# Fitting a minibinder to a lipocalin-like domain

The surface this binder covers is a patchwork of strands, loops and short helical stretches, with aromatic rings, methionines and prolines scattered among charged groups. It belongs to a lipocalin-like domain-containing protein from Pseudomonadota.

Target sequence: MFLSKRYSIFIVSIVCLSQHVSASAIEQPSIAGSWVLESYKVEDQATHHFIPAMGEHPTGRVIFTQDHRINFVLTGDNRSKTATTDTEKAALLDSVIAYTGMWSLKENQWCTDVESAWNPKWVGTQQCREFHIHGNTLDVLTPWRQMPNWPGITRSIITFKKDI

Starting binder, 69 residues: NDDEDSPEYDEYDTIIRFWLHKVVAESKDPDLVALSKEALEFEDNEAYAEYIGEEEYVAFLRRLIEAAR

The two are predicted to dock like this:
Amino acid sequence: MFLSKRYSIFIVSIVCLSQHVSASAIEQPSIAGSWVLESYKVEDQATHHFIPAMGEHPTGRVIFTQDHRINFVLTGDNRSKTATTDTEKAALLDSVIAYTGMWSLKENQWCTDVESAWNPKWVGTQQCREFHIHGNTLDVLTPWRQMPNWPGITRSIITFKKDI
Amino acid sequence: NDDEDSPEYDEYDTIIRFWLHKVVAESKDPDLVALSKEALEFEDNEAYAEYIGEEEYVAFLRRLIEAAR
Repeated sequence: MFLSKRYSIFIVSIVCLSQHVSASAIEQPSIAGSWVLESYKVEDQATHHFIPAMGEHPTGRVIFTQDHRINFVLTGDNRSKTATTDTEKAALLDSVIAYTGMWSLKENQWCTDVESAWNPKWVGTQQCREFHIHGNTLDVLTPWRQMPNWPGITRSIITFKKDI
Repeated sequence: NDDEDSPEYDEYDTIIRFWLHKVVAESKDPDLVALSKEALEFEDNEAYAEYIGEEEYVAFLRRLIEAAR
């Protein structure tokens, strides 16, 4: 009984093991879902002071559907339930931001092709917003900008919480 | 480069007009109330800024922002 060793020459491709720590893909939570308004503020870049953009207790919700529809409603603080004069009715209109349309993602922005809005000028436009999701918080930001006649460089910050 | 027709301006215009109404309803500063009432008679904030002049309008916005704090 003879044991013969066969030497097979395997060409072993030396895979250079790089010591790159495998960067875990940080999965961004989906923007899809329902988000309840927590706050709406304007920040001054130089001072970091805030003003409540529409009072201390605004209300609202944004809903992004899986089939790419968006409904956005924001109502300012302390809206009258009994408006009868033209001035009081104007105050109600001037305390609402509301629009619907089709949303899409573009880097760190969502964009809405606006179909209906509280402001008719928005209909048929595309509105893009920078957003950041951290846990159950959705922050919606404008760029730092010098708005016409506004004293100082500012941004808006709208904060939503996931609705559970 | 500021684009006066951009939708971001419409949001800021809404914020300004919200506070104009709030000042008219609640402020104890009679001069600020009078200015805010006058501003609300104009088609938009730009029209009022053109009417009183940009320097005066910036000063008015500073008072409005201070009232909003």

The binder meets the target mainly through its first and fourth helices. Each design below changes two binder residues in the current lead, the best design so far, which is initially the starting binder. All structures and outcomes here are a model's predictions, and none has been measured.

## 1. I15A and F18K

Problem: Can the middle of helix 1 take an alanine and a lysine?

Solution: I15A with F18K is far inferior by the score, and no reliable pose emerges. In the lead, Ile15 rests on the target's Tyr40 and Ala53, while Phe18 lies against its Met54, Gly55, Gly76 and Ser95. Shrinking one side chain and charging the other probably strips away too much nonpolar contact.

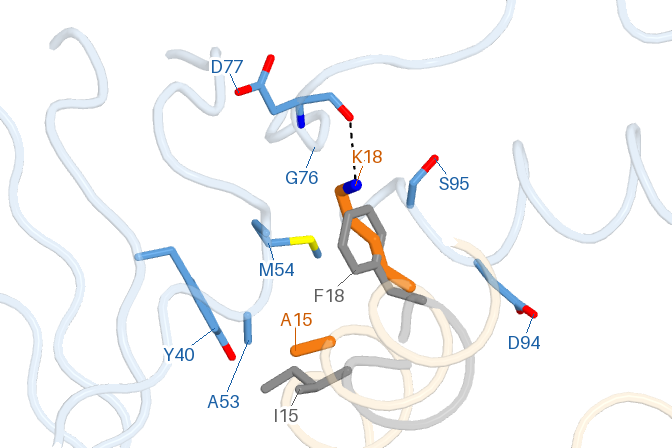
F18K and I15A near target Tyr40, Ala53, Met54 and Ser95, with old side chains gray, new ones orange and target residues blue. These views use one predicted model apiece and draw its polar contacts as dashes; a bond that most other predictions lack is treated as absent in the text.

## 2. D10G and H21N

Problem: What happens when two polar positions on helix 1 get smaller?

Solution: D10G and H21N together are expected to hurt badly, leaving the binder's placement uncertain. Asp10 had hydrogen-bonded to target Asn119 and Trp122, and His21 to target Asp94 while touching Ala90 and Ala91. Glycine offers no side chain and tends to loosen helices, and asparagine lacks histidine's ring, so either could be responsible.

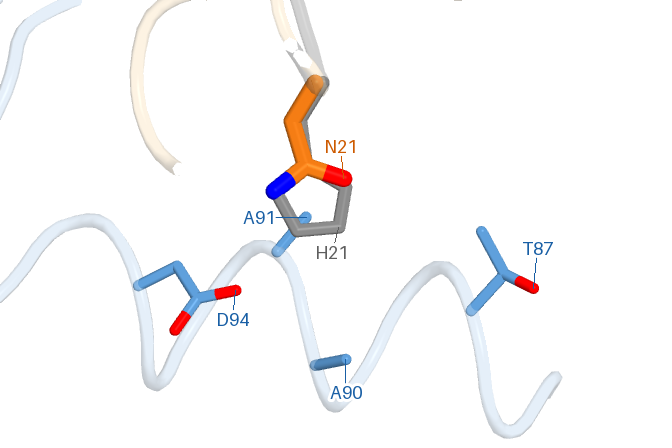
H21N laid onto the earlier pose, beside target Ala90, Ala91 and Asp94.

## 3. R62W and R69T

Problem: How does replacing two arginines near the binder's C-terminus play out?

Solution: With R62W and R69T, the predicted effect is strongly negative, and the model finds no convincing pose. Arg62 had leaned on target Pro151, and Arg69 had hydrogen-bonded to target His49. Arginine's long, flexible reach may be hard to reproduce with a rigid ring or a short branch.

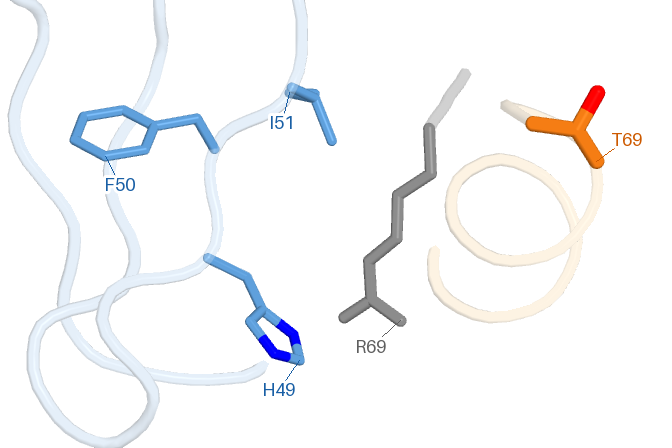
R69T overlaid on the earlier pose, near target His49, Phe50 and Ile51.

## 4. N1Y and P7F

Problem: What do two aromatic rings near the N-terminus do?

Solution: The design with N1Y and P7F outperforms the starting binder in silico and becomes the current lead. Pro7 only grazed target Gln127. Phe7 packs against the target's Ile97, Trp122 and Arg129, and its backbone hydrogen-bonds to Gln127. Position 1 has no steady contact before or after, so the ring filling unused surface at 7 is the likelier explanation, though the changes are not tested separately.

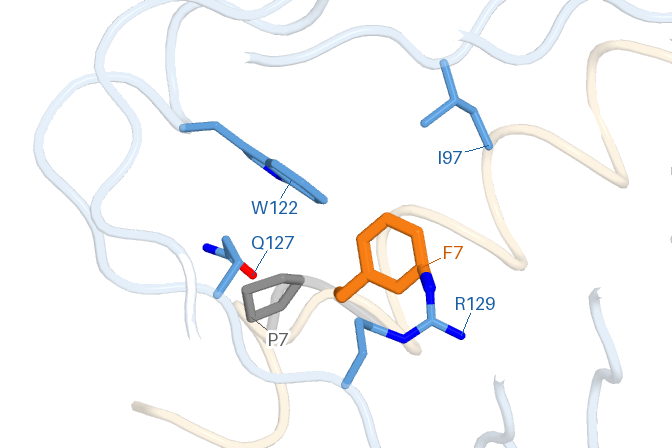
P7F among target Ile97, Trp122, Gln127 and Arg129.

## 5. E11Q and F18H

Problem: What if helix 1 loses a charge and gains a polar ring?

Solution: E11Q plus F18H underperforms the lead by a wide margin in silico. Gln11 keeps Glu11's hydrogen bonds to target Tyr40 and Ser156 but cannot form its salt bridge with Arg129. His18 still touches target Met54 and Ser95 but loses Gly55 and Gly76. Glycines leave flat backbone exposed, which phenylalanine may cover better.

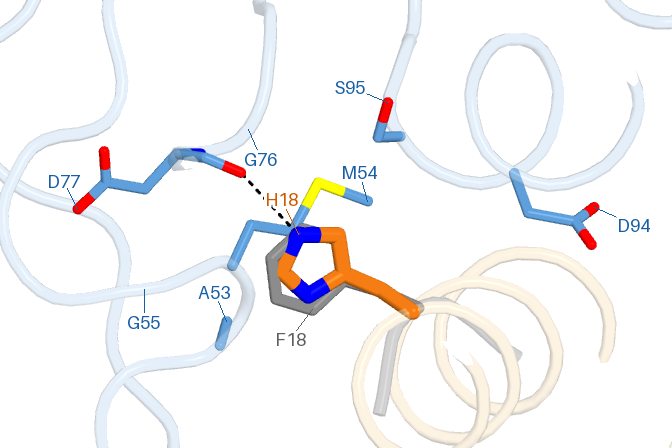
F18H facing target Met54, Gly55, Gly76 and Ser95.

## 6. A49I and E54Q

Problem: Do changes at the rim, on helices 3 and 4, register?

Solution: A49I and E54Q leave the score about level, and the lead stays. Ile49 merely brushes target Asn149, as alanine did, while Gln54 turns a glancing contact into a hydrogen bond with that residue. A bond at the rim competes with water, which may explain the lack of gain.

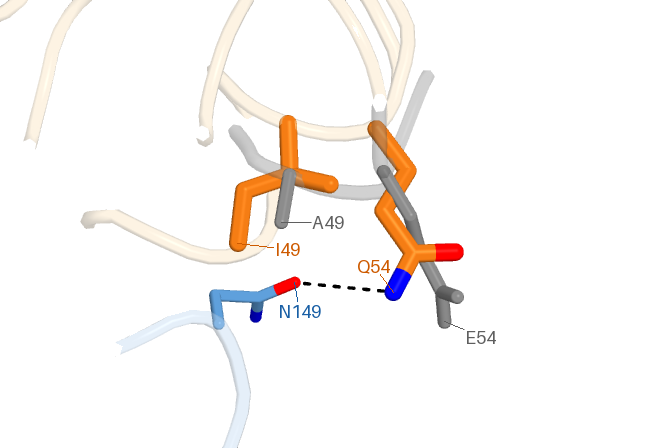
E54Q and A49I beside target Asn149.

## 7. E8L and K22H

Problem: How does helix 1 respond to swapping out two charged residues?

Solution: The predicted effect of E8L with K22H is roughly neutral, so neither is kept. Leu8 preserves Glu8's packing on target Thr142 and Met147 and lies against Arg145, whose salt bridge passes from binder position 8 to Asp5, perhaps compensating. His22 loses Lys22's faint touch on target Asn78. The bridge from binder Glu11 to target Arg129 also disappears, suggesting it is dispensable here.

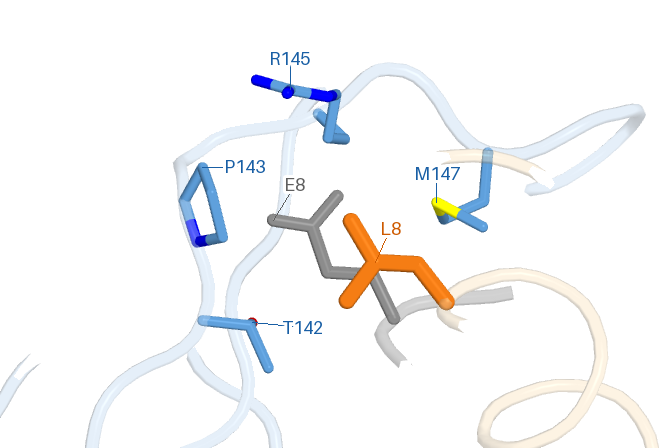
E8L next to target Thr142, Pro143, Arg145 and Met147.

## 8. F7M and F18M

Problem: Can methionine stand in for two phenylalanines on helix 1?

Solution: F7M and F18M make a design that is much inferior by the score. Met7 holds on to target Trp122 and Arg129 but loses Ile97. Met18 trades target Gly55 for Asp77, and binder Trp19 drops its hydrogen bond to the target's Ala53 backbone. Methionine is still hydrophobic, so flat ring shape probably matters at one or both sites.

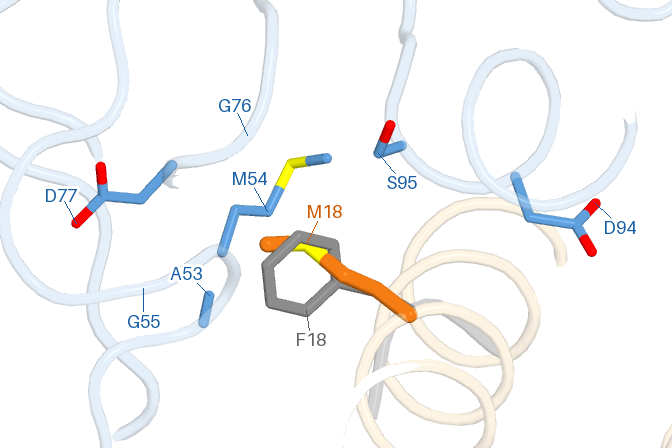
F18M with target Met54, Gly55, Gly76, Asp77 and Ser95.

## 9. Y12W and A68S

Problem: What comes of a larger ring on helix 1 and a hydroxyl on helix 4?

Solution: Y12W with A68S is expected to hurt. Tyr12 packs on the target's Val42, Met147 and Trp150 and hydrogen-bonds to Thr154. Trp12 gives up Val42 and Thr154 and bonds to the Pro148 backbone instead, so the larger ring seems to fit differently. Ser68 only skims target Ile51, where alanine had packed.

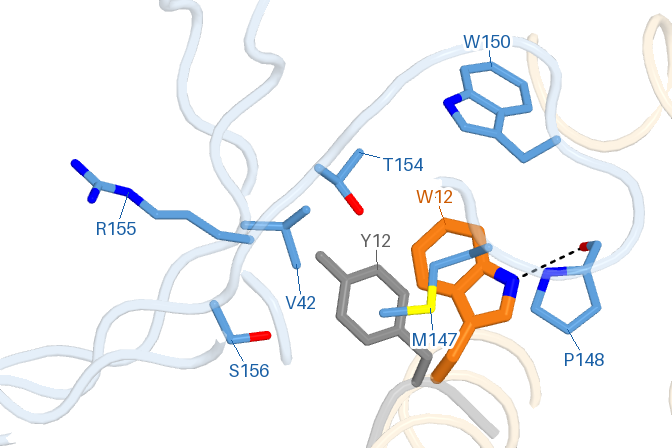
Y12W amid target Val42, Met147, Pro148, Trp150 and Thr154.

## 10. Y12R and R69F

Problem: What if position 12 gains an arginine and position 69 gives one up?

Solution: Y12R and R69F underperform heavily in silico. Arg12 retains the hydrogen bond to target Thr154 but loses Val42, and its charge sits by nonpolar Met147 and Trp150, a plausible penalty. Phe69 keeps Arg69's current contact with target Ile51 and adds Pro52, without rescuing the pair.

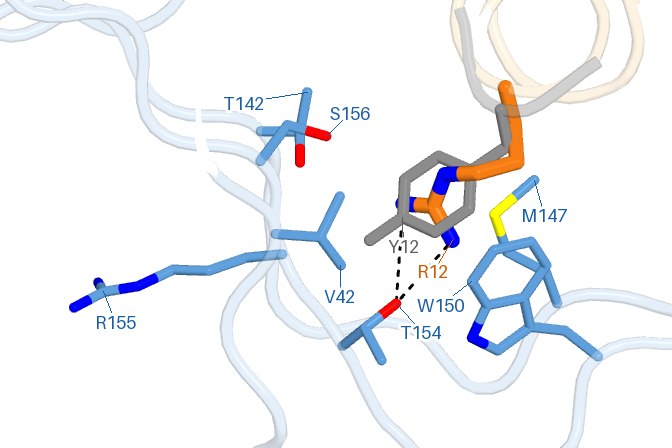
Y12R near target Val42, Met147, Trp150 and Thr154.

## 11. W19F and L61M

Problem: How do two conservative hydrophobic swaps on helices 1 and 4 fare?

Solution: W19F with L61M ranks about even with the lead and is not carried forward. Phe19 cannot make Trp19's hydrogen bonds to the target backbone at Pro52 and Ala53, but it packs on Ile51, Ala53 and Trp150. Position 61 moves from target Asn149 to Pro151. New packing may offset the lost bonds, or one change may mask the other.

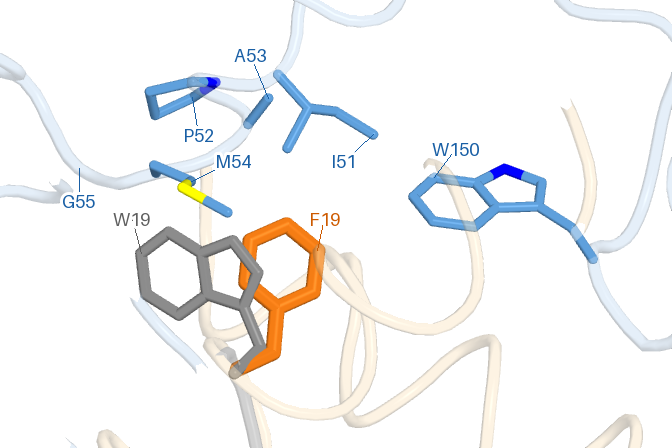
W19F beside target Ile51, Pro52, Ala53 and Trp150.

## 12. I16L and E54D

Problem: Does it matter if a branch moves on helix 1 and an acid shortens on helix 4?

Solution: For I16L and E54D, the predicted effect is negative. Ile16 had packed on target Trp150 and Glu54 had grazed target Asn149, but neither replacement holds a steady contact. The pose shifts, and binder Tyr12 leaves target Val42. Isoleucine's particular shape may help seat the helix.

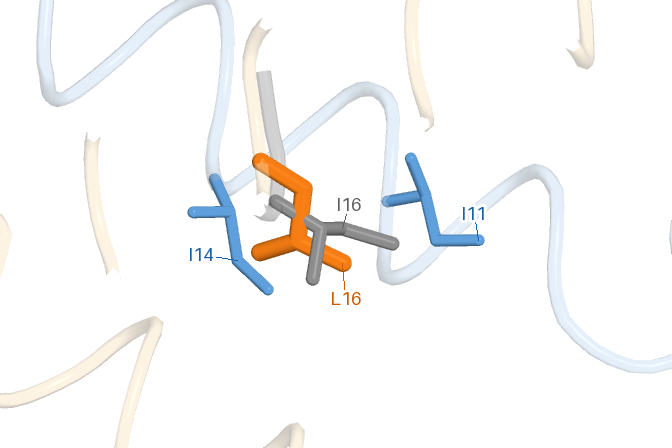
I16L near target Ile11 and Ile14, with the old binder laid onto the new pose.

## 13. Y12H and R17H

Problem: Can histidine serve at two contact positions on helix 1?

Solution: The design carrying Y12H and R17H is inferior by the score. His12 keeps target Met147 and Trp150 but loses Val42 and the Thr154 hydrogen bond, apparently lacking tyrosine's reach. His17 hydrogen-bonds to target Asp94, where Arg17 made a salt bridge. Either loss could contribute.

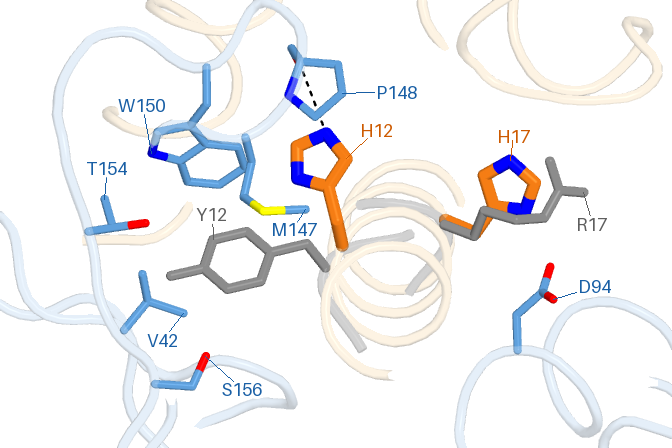
Y12H and R17H with target Val42, Asp94, Met147, Trp150 and Thr154.

## 14. E4V and L61M

Problem: What follows from a valine early in helix 1 and a methionine on helix 4?

Solution: E4V with L61M is expected to help, and this design becomes the current lead. Glu4 had no steady contact, whereas Val4 packs on target Arg145 and Met147. Met61 lies on target Trp150 and Pro151, where Leu61 had touched Asn149. Both add nonpolar contact along one stretch of the target. L61M brought no net gain alongside W19F, so its own share remains uncertain.

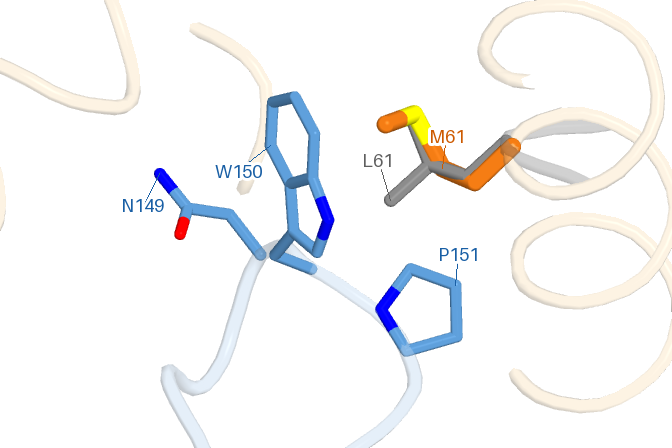
L61M next to target Asn149, Trp150 and Pro151.

## 15. V4A and R62E

Problem: What if position 4 shrinks and position 62 reverses its charge?

Solution: V4A and R62E have a large negative predicted effect, with no trustworthy pose. Alanine offers less surface than Val4 did to target Arg145 and Met147, and glutamate replaces the arginine resting on target Pro151. The binder found a pose before it had Val4, which casts more suspicion on position 62.

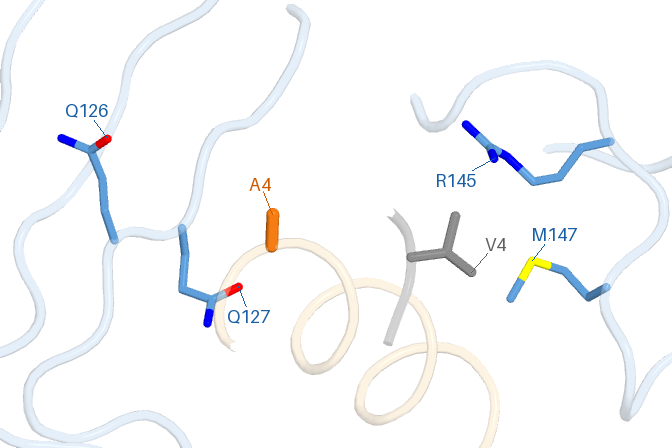
V4A laid onto the earlier pose, near target Gln127, Arg145 and Met147.

## 16. D5P and W19H

Problem: How does helix 1 handle a proline near its start and a histidine farther along?

Solution: D5P with W19H falls far behind the lead in silico. Position 5 has no steady contact either way, although proline can disturb a helix. The binder adopts a different pose, with His19 bonding to target Asp139 in place of Trp19's partners, Pro52, Ala53 and Gly55. Histidine may be too small and polar for the original site.

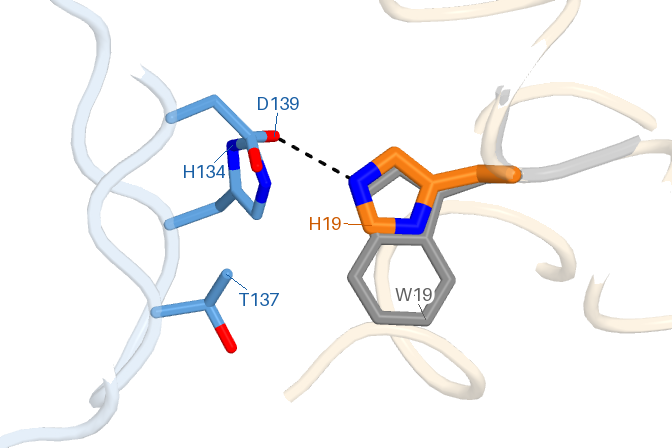
W19H near target His134, Thr137 and Asp139, with the old binder laid onto the new pose.

## 17. S6E and Y51A

Problem: What happens at two positions with little or no target contact?

Solution: S6E and Y51A are expected to hurt severely, and the model cannot place the binder with confidence. Ser6 only brushed target Gln127, and Tyr51 on helix 3 had no steady contact. The interface does not explain this result, though Tyr51 might support the binder's own fold.

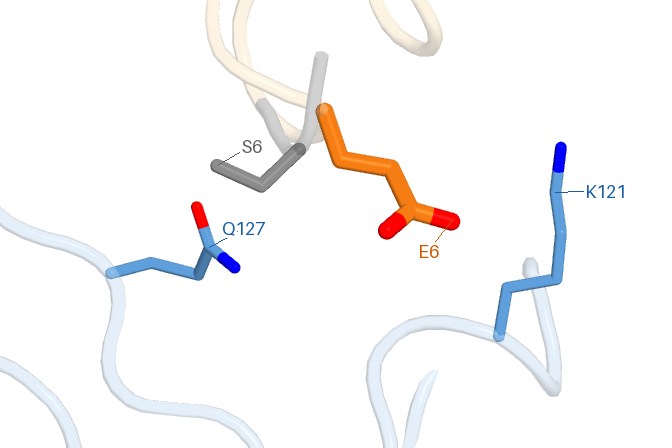
S6E near target Lys121 and Gln127.

## 18. Y1N and W19H

Problem: What does histidine at 19 do when position 1 returns to asparagine?

Solution: Y1N with W19H is far inferior by the score. Tyr1 packs on target Pro148 in the current lead, and Asn1 loses that contact. The pose again differs, with His19 leaving Trp19's site for target Asp139. The same move with two different partner changes points to W19H as the likely cause.

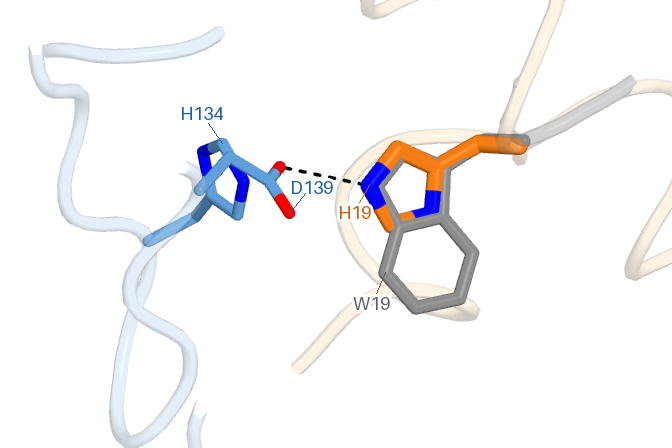
W19H beside target His134 and Asp139, with the old binder overlaid on the new pose.

## What this target wants

The best design overall is design 14, which carries N1Y, E4V, P7F and L61M. It is far superior to the start by the score, and its interface is predicted with confidence.

Final binder: YDDVDSFEYDEYDTIIRFWLHKVVAESKDPDLVALSKEALEFEDNEAYAEYIGEEEYVAFMRRLIEAAR

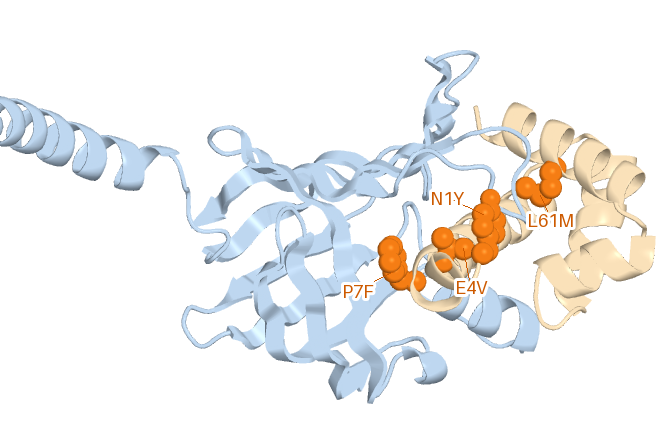
The final complex, with the target pale blue, the binder pale orange and side chains that differ from the start as orange spheres.

Because changes came in pairs, preferences at single positions are inferences. The predictions favor an aromatic face on helix 1: Phe7 against target Trp122 and Arg129, Tyr12 spanning target Val42, Trp150 and Thr154, and Phe18 over target Met54 and its nearby glycines. Position 19 suits tryptophan, with phenylalanine apparently tolerated.

Around these rings, the model prefers nonpolar side chains: Val4 on target Met147, Ile15 on target Tyr40, and Ile16 and Met61 on target Trp150. The polar contacts it favors keeping join binder Asp10 to target Asn119 and Trp122, binder Glu11 to target Tyr40 and Ser156, and binder Arg17 and His21 to target Asp94. Binder positions 8, 22 and 49 look more forgiving.

The predictions argue against histidine at binder position 19, against the replacements tried at 12 and 18, and against casually removing Arg62, Arg69 or Tyr51. They favor extending nonpolar contact while leaving the central rings in place.